# Reading a minibinder's interface with the thioesterase YbgC

The target was the acyl-CoA thioesterase YbgC from Neisseriaceae, possibly one domain of it: MSKTEVSPPAAVCFQTTLAVRVDDLNYGGHLANDAVLKLVHESRLRWLAALGFSETDIGGCGLIMTAAAVQYRAQAFHGDTLRADTGIAELSAAGFTAATLLVRTSDNVAVAAVRCRMAAFDYSAGRVRRLPQAFRERLADLAEQAV

The starting binder was a helical protein of 86 residues: PDFLAMTREELLQYFLDLVSEKHHEEMRDLFLFAESAIATGQYIGKTDEELADEFMEEFEVDDPEVREVLVLIVKIMRSIHEARNQ

In silico complex, binder last:
Amino acid sequence: MSKTEVSPPAAVCFQTTLAVRVDDLNYGGHLANDAVLKLVHESRLRWLAALGFSETDIGGCGLIMTAAAVQYRAQAFHGDTLRADTGIAELSAAGFTAATLLVRTSDNVAVAAVRCRMAAFDYSAGRVRRLPQAFRERLADLAEQAV
Amino acid sequence: PDFLAMTREELLQYFLDLVSEKHHEEMRDLFLFAESAIATGQYIGKTDEELADEFMEEFEVDDPEVREVLVLIVKIMRSIHEARNQ
């Protein structure tokens, strides 16, 4: 891909709010590029918990991120509150994509769009697995109901 | 063909064109699964055939046409992965 374009979620199924903390800043005083993935990771943990799962247990195995794409759209600063809008894309037995848009709540400016490719992972065997059926069905229901 | 120059979508279409249309959904899943398995290092110490057979077992697939193309998927994607990580 010669240009980085990361689409925001087509339909949002989960929202949470995150604070930009001093530890999230780079030397220049704005949200560090790598801190975006940390904030998105926290959002994903909250989402899984709200569904009754965890990153280590989605129905007999865990969840691992195998790729991430980030498009930075605006700077953010200490004291900003970001809303993380999460949706599901490319869901199949092989995994799914978690698409997140971080939006600064004070002015509704998009700060970053993030897509994380997720796979089921058996940590004891060190192997990728098919998504557990119950987990896949739960995500499919959410994708159909999302606005 | 120059597989290193192909996009992910071009690679997937290349492999889909090698199997009967009835297998396209299944092959798409196996392609994505192979991609994830290779990204996590699951291929280390295994032959292309061994890895393909693991994926066939995971998806409960027993079709020789699918297996033949999956072995090719594994071979090409491992080669691309190794080339990009040198």

The site on the target combined strand residues (Ile64, Thr66, Arg117, Ala119, Phe121 and Gly126 to Val128) with loop residues (Ser92 to Ala94, Arg129 and Arg130). The binder approached it mainly with helices 2 and 3. All structures and binding effects here came from computer prediction, not from the bench.

Each variant was built on, and compared with, the parent sequence, meaning the best design up to that point. Swaps always refer to binder residues.

## 1. p.Phe33Leu

Phe33, in binder helix 2, lay against the target's Ala94, Val128 and Arg129. Replacing it with leucine was predicted to be deleterious. The binder shifted, Leu33 met Arg127 instead, and binder Ser36 and Thr40 left target Val128 and Phe121. In this background, the smaller side chain apparently could not hold the original docking position.

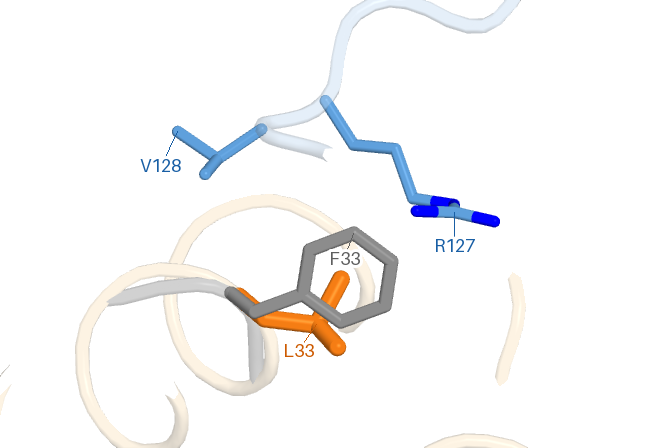
The p.Phe33Leu swap near target Arg127 and Val128, with the old binder overlaid on the new pose (old side chain gray, new one orange, target residues blue). Throughout, dashed lines are the polar contacts of just the one model drawn; the text counts only contacts that most of the models share.

## 2. p.Phe55Leu

Phe55, in binder helix 3, had no consistent contact with the target. The prediction for leucine was beneficial, and this variant became the parent sequence. Leu55 only grazed target Val128, but binder Ala39, Thr40 and Glu54 gained contacts with target Thr66, Ile64 and Arg127, respectively. Removing the ring may have let the helices settle better against the strands.

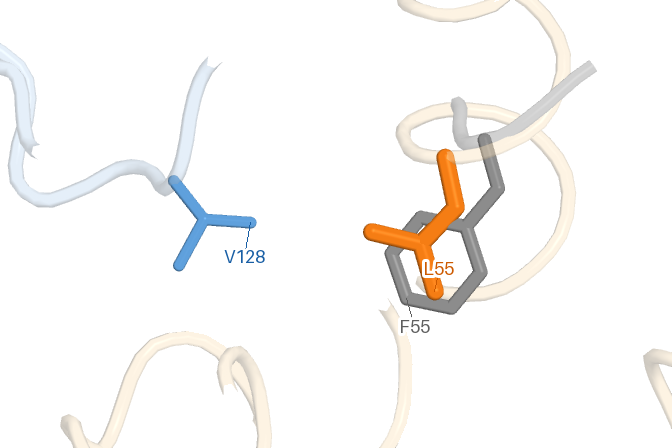
The p.Phe55Leu swap beside target Val128.

## 3. p.Ala39Thr/p.Glu58Gln/p.Phe59Glu

Binder Ala39 touched target Thr66. In helix 3, Glu58 formed a salt bridge with target Arg129 and hydrogen-bonded to Arg130, while Phe59 rested on Ala93, Ala94 and Arg130. Together the swaps were predicted to be strongly deleterious, and no reliable binding arrangement emerged. Losing the salt bridge or putting a charge against the alanines could each have been costly.

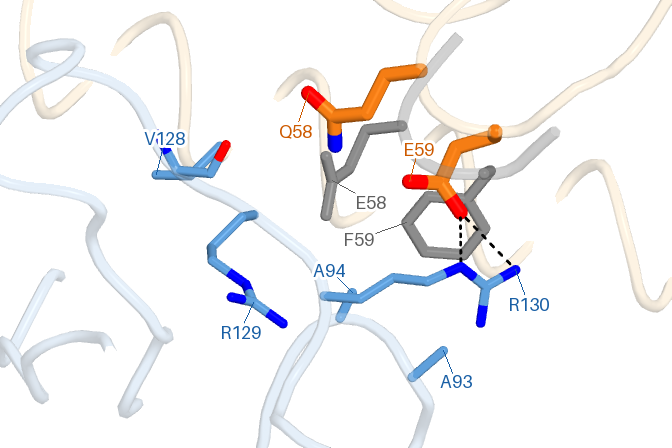
The p.Glu58Gln/p.Phe59Glu swaps near target Ala93, Ala94, Arg129 and Arg130.

## 4. p.Asp29Glu/p.Phe33Leu/p.Ser36Ala

Along binder helix 2, Asp29 hydrogen-bonded to target Ser92, Phe33 contacted Ala94, Val128 and Arg129, and Ser36 brushed Thr66, Ala119 and Val128. This combination was predicted to be beneficial and became the parent sequence.

The longer Glu29 kept the Ser92 bond and also reached the target's Ala94 backbone. Leu33 sat on Val128, neighboring binder Leu32 picked up Ala94, and Ala36 kept its light contacts. No single swap could be credited, but leucine at 33, unfavorable in variant 1, was evidently acceptable in this new context.

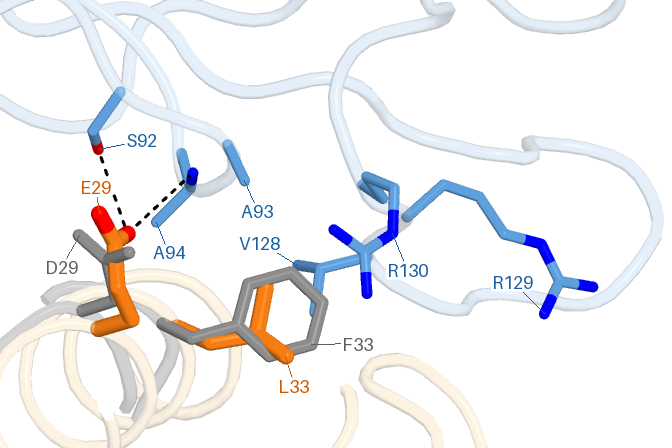
The p.Asp29Glu/p.Phe33Leu swaps with target Ser92 to Ala94 and Val128 to Arg130.

## 5. p.Glu29Phe

Binder Glu29 hydrogen-bonded to target Ser92 and the Ala94 backbone. Phenylalanine brought a strongly deleterious prediction. Its ring leaned on Ser92 but could make neither bond, and binder Leu33 moved from Val128 to Ala94. This loop seemed to need a polar partner.

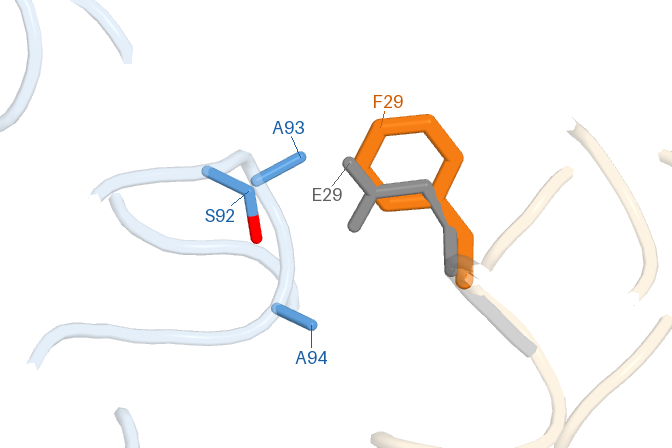
The p.Glu29Phe swap at target Ser92, Ala93 and Ala94.

## 6. p.Glu29Asp/p.Glu54Lys/p.Phe59Tyr

Binder Glu29 bonded to the target's Ser92 loop, Glu54 formed a salt bridge with Arg127, and Phe59 covered Ala93, Ala94 and Arg130. The predicted effect was strongly deleterious. Asp29 kept only the Ser92 bond, Lys54 set a positive charge beside Arg127, and Tyr59 lost both alanines. Charge repulsion was a plausible cause, though all three positions gave something up.

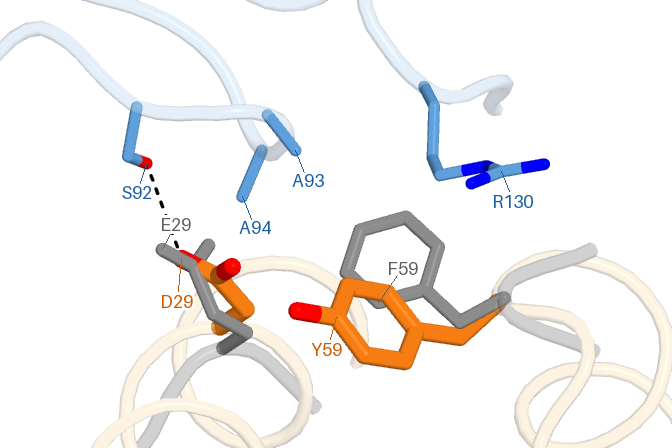
The p.Glu29Asp/p.Phe59Tyr swaps near target Ser92 to Ala94 and Arg130.

## 7. p.Leu32Tyr/p.Thr40Ser/p.Ile76Val

In binder helix 2, Leu32 contacted target Ala94, and Thr40 contacted Ile64 and Phe121. Ile76, in helix 4, had no regular partner on the target. The set was predicted to be neutral, so the parent sequence stayed. Tyr32 only skimmed the surface, and Ser40, a methyl group smaller, lost Ile64. A new salt bridge from binder Arg8 to target Glu90 may have helped offset this.

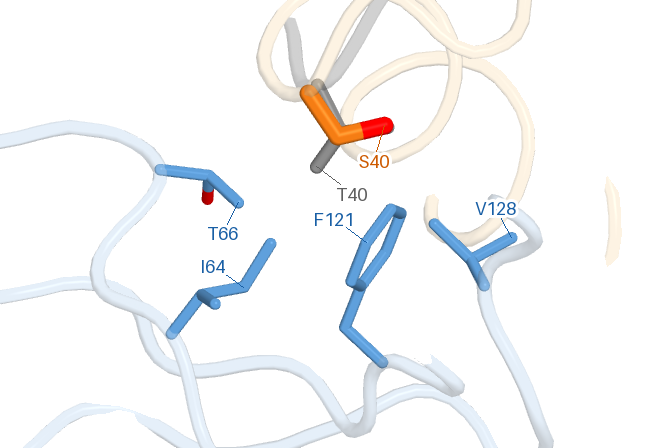
The p.Thr40Ser swap among target Ile64, Thr66, Phe121 and Val128.

## 8. p.Leu32Tyr/p.Thr40Ser/p.Leu72Gly

The same swaps at binder Leu32 (on target Ala94) and Thr40 (on Ile64 and Phe121) came with one at Leu72, a helix 4 residue outside the interface. Again the prediction was neutral. Tyr32 and Ser40 behaved as before, and Gly72 stayed off the target. Glycine generally weakens helices, so this said little about folding stability.

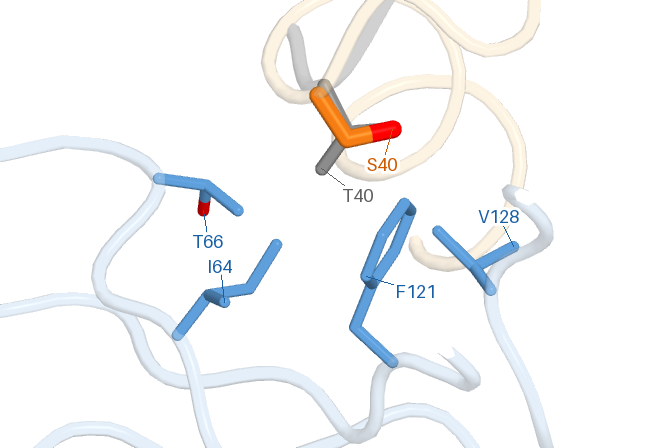
The p.Thr40Ser swap with target Ile64, Thr66, Phe121 and Val128.

## 9. p.Ile76Val

Binder Ile76, which lay away from the target, was now swapped alone. Valine was predicted to be neutral. It made no lasting contact either, suggesting that it had contributed little to variant 7.

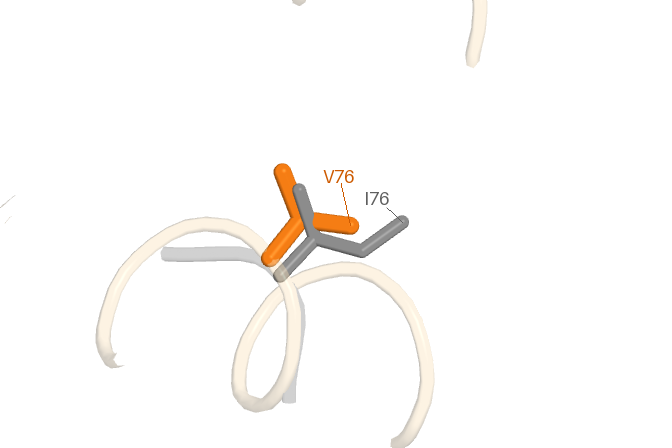
The p.Ile76Val swap, with no target residue near enough to draw.

## 10. p.His23Asn

His23 belonged to binder helix 2 but did not engage the target. A neutral prediction followed. Asn23 also stayed clear, probably leaving the interface as it was.

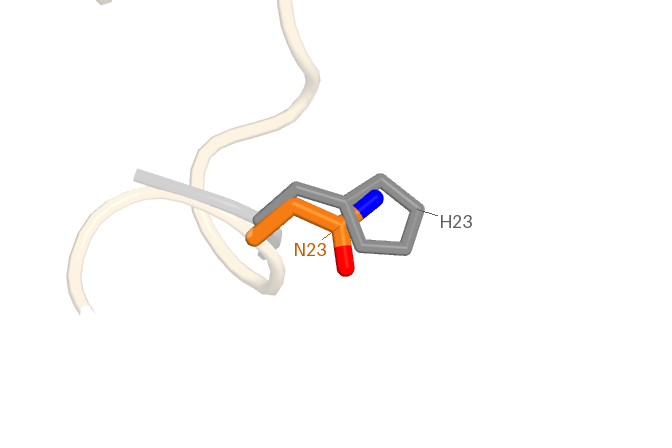
The p.His23Asn swap, with no target residue in range.

## 11. p.Ala36Val

Binder Ala36 lightly touched target Thr66, Ala119 and Val128. Enlarging it was predicted to be strongly deleterious. Val36 made fuller contact with these residues, yet binder Thr40 lost target Ile64. The branched side chain may have propped the helix away from a spot with room for only alanine or serine.

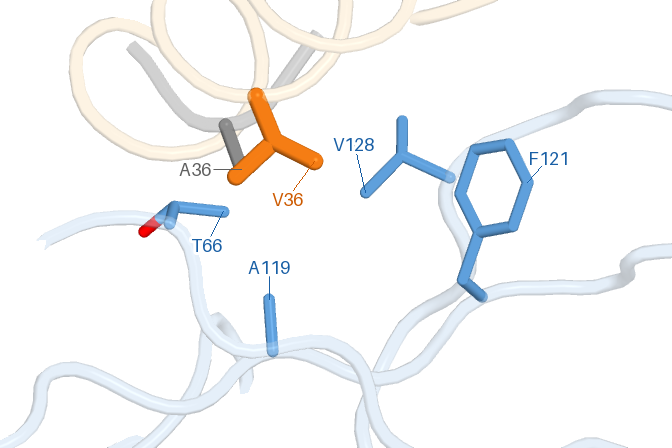
The p.Ala36Val swap facing target Thr66, Ala119, Phe121 and Val128.

## 12. p.Glu29Phe/p.Leu32Tyr/p.Thr40Tyr

Binder Glu29 bonded to target Ser92 and Ala94, Leu32 rested on Ala94, and Thr40 met Ile64 and Phe121. Making all three aromatic was predicted to be deleterious. The binder docked differently, with Phe29 on target Glu90 and Arg117, Tyr32 on Ala67 and Arg117, and Tyr40 extending to Tyr123. These contacts apparently did not repay the lost loop hydrogen bonds and Leu33's lost hold on Val128.

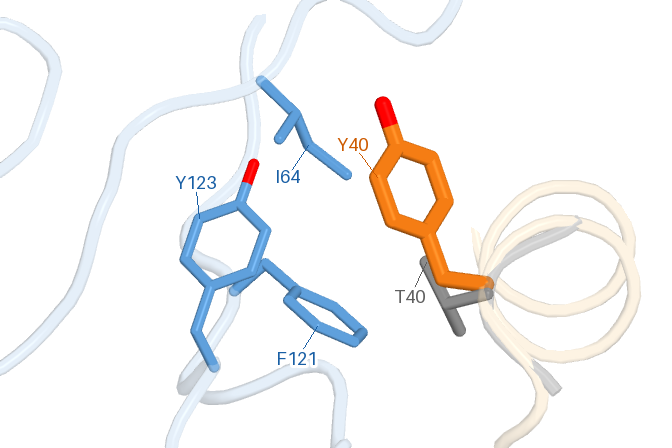
The p.Thr40Tyr swap near target Ile64, Phe121 and Tyr123, with the old binder overlaid on the new pose.

## 13. p.Glu68Lys

Glu68, in binder helix 4, had no stable target contact. Reversing its charge was neutral in the prediction. Lys68 found no partner, and was presumably too far from the target's arginines to matter.

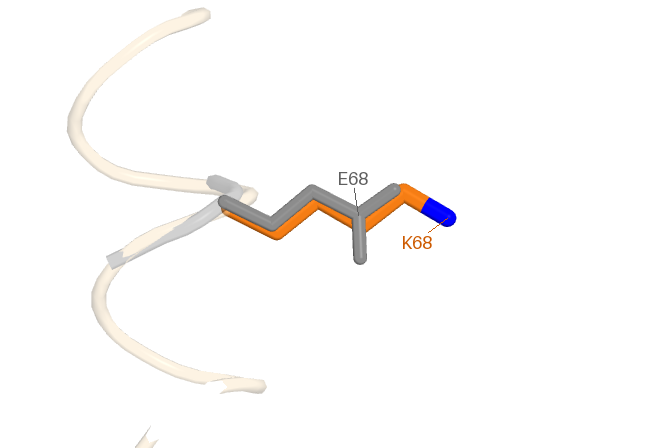
The p.Glu68Lys swap, with no target residue close enough to show.

## 14. p.Leu4Phe

Leu4 sat in a loop near the binder's N terminus, off the interface. Phenylalanine there was predicted to be neutral. The ring gained no target contact, which likely explained the lack of effect.

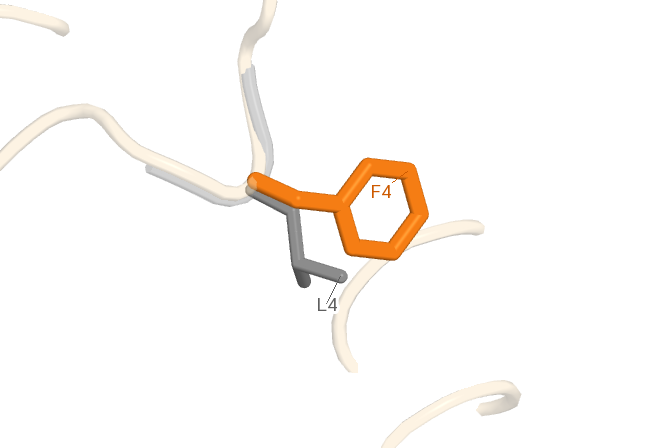
The p.Leu4Phe swap, with no target residue nearby to draw.

## 15. p.Ala36Gly/p.Leu55Asn/p.Glu58Lys

Binder Ala36 and Leu55 both grazed target Val128, with Ala36 also brushing Thr66 and Ala119. Glu58 paired with Arg129 and bonded to the Arg130 backbone. The prediction was strongly deleterious, leaving no trustworthy model of the complex. Lys58 may have repelled the arginines, while Gly36 and Asn55 may have loosened the helices, but these effects could not be separated.

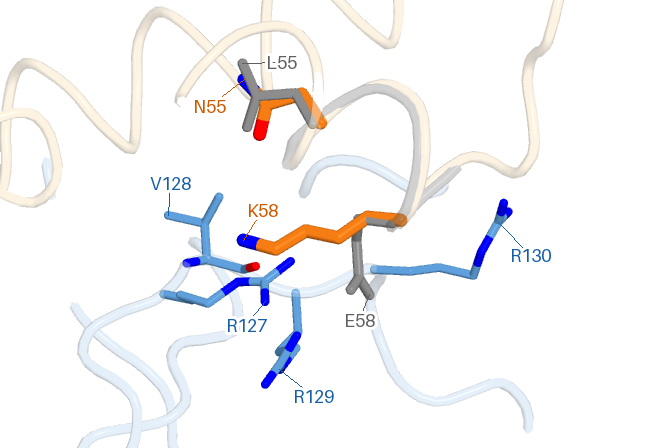
The p.Leu55Asn/p.Glu58Lys swaps near target Arg127 to Arg130, with the variant overlaid on the earlier design's pose.

## 16. p.Leu32Glu

Binder Leu32 made a nonpolar contact with target Ala94. For glutamate, the predicted effect was deleterious. Glu32 hydrogen-bonded to Ser92, while binder Glu29 lost its bonds to both Ser92 and Ala94. The two acids seemed to compete for the loop, a problem that uncharged leucine or tyrosine would avoid.

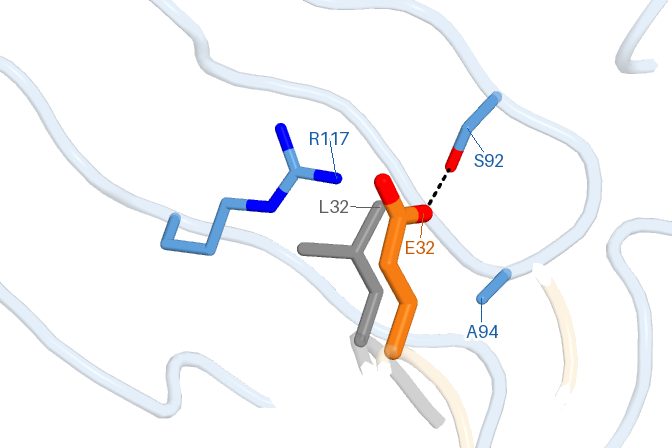
The p.Leu32Glu swap near target Ser92, Ala94 and Arg117.

## The resulting design

The best design overall was variant 4, carrying p.Asp29Glu/p.Phe33Leu/p.Ser36Ala/p.Phe55Leu: PDFLAMTREELLQYFLDLVSEKHHEEMRELFLLAEAAIATGQYIGKTDEELADELMEEFEVDDPEVREVLVLIVKIMRSIHEARNQ

It was predicted to bind better than the starting design, with a confidently modelled interface.

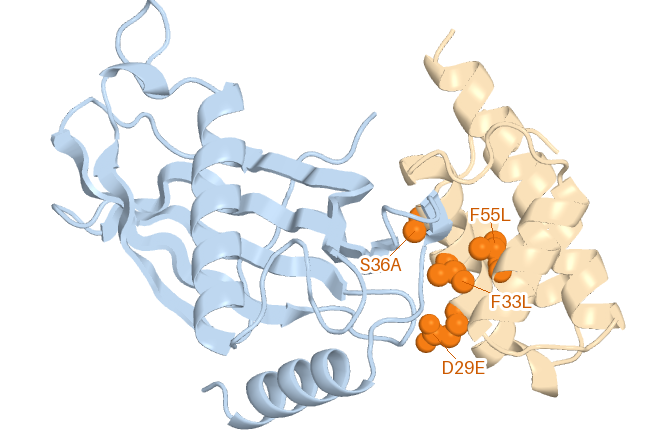
The final complex, with the target pale blue, the binder pale orange and side chains that differ from the start as orange spheres.

## What this target wants from a binder

On binder helix 2, the predictions favored glutamate at 29 to hydrogen-bond with the target's Ser92 loop, and an uncharged residue at 32 beside Ala94. Leu33 and Ala37 covered target Val128, although leucine at 33 was favored only alongside other swaps. Small side chains at 36, 39 and 40 suited the strand surface around Ile64, Thr66 and Phe121, and the binder's Gln42 bonded to the Val128 backbone.

On helix 3, the favored design placed glutamates at 54, 57 and 58 against target Arg127 and Arg129, leucine at 55, and phenylalanine at 59 over Ala93, Ala94 and Arg130.

The predictions argued against an aromatic ring at 29, a second acid at 32 and valine at 36. Lysine at 54 or 58 and more polar replacements for Phe59 also looked unfavorable, though they were only tried in combinations. Swaps away from the interface made little predicted difference.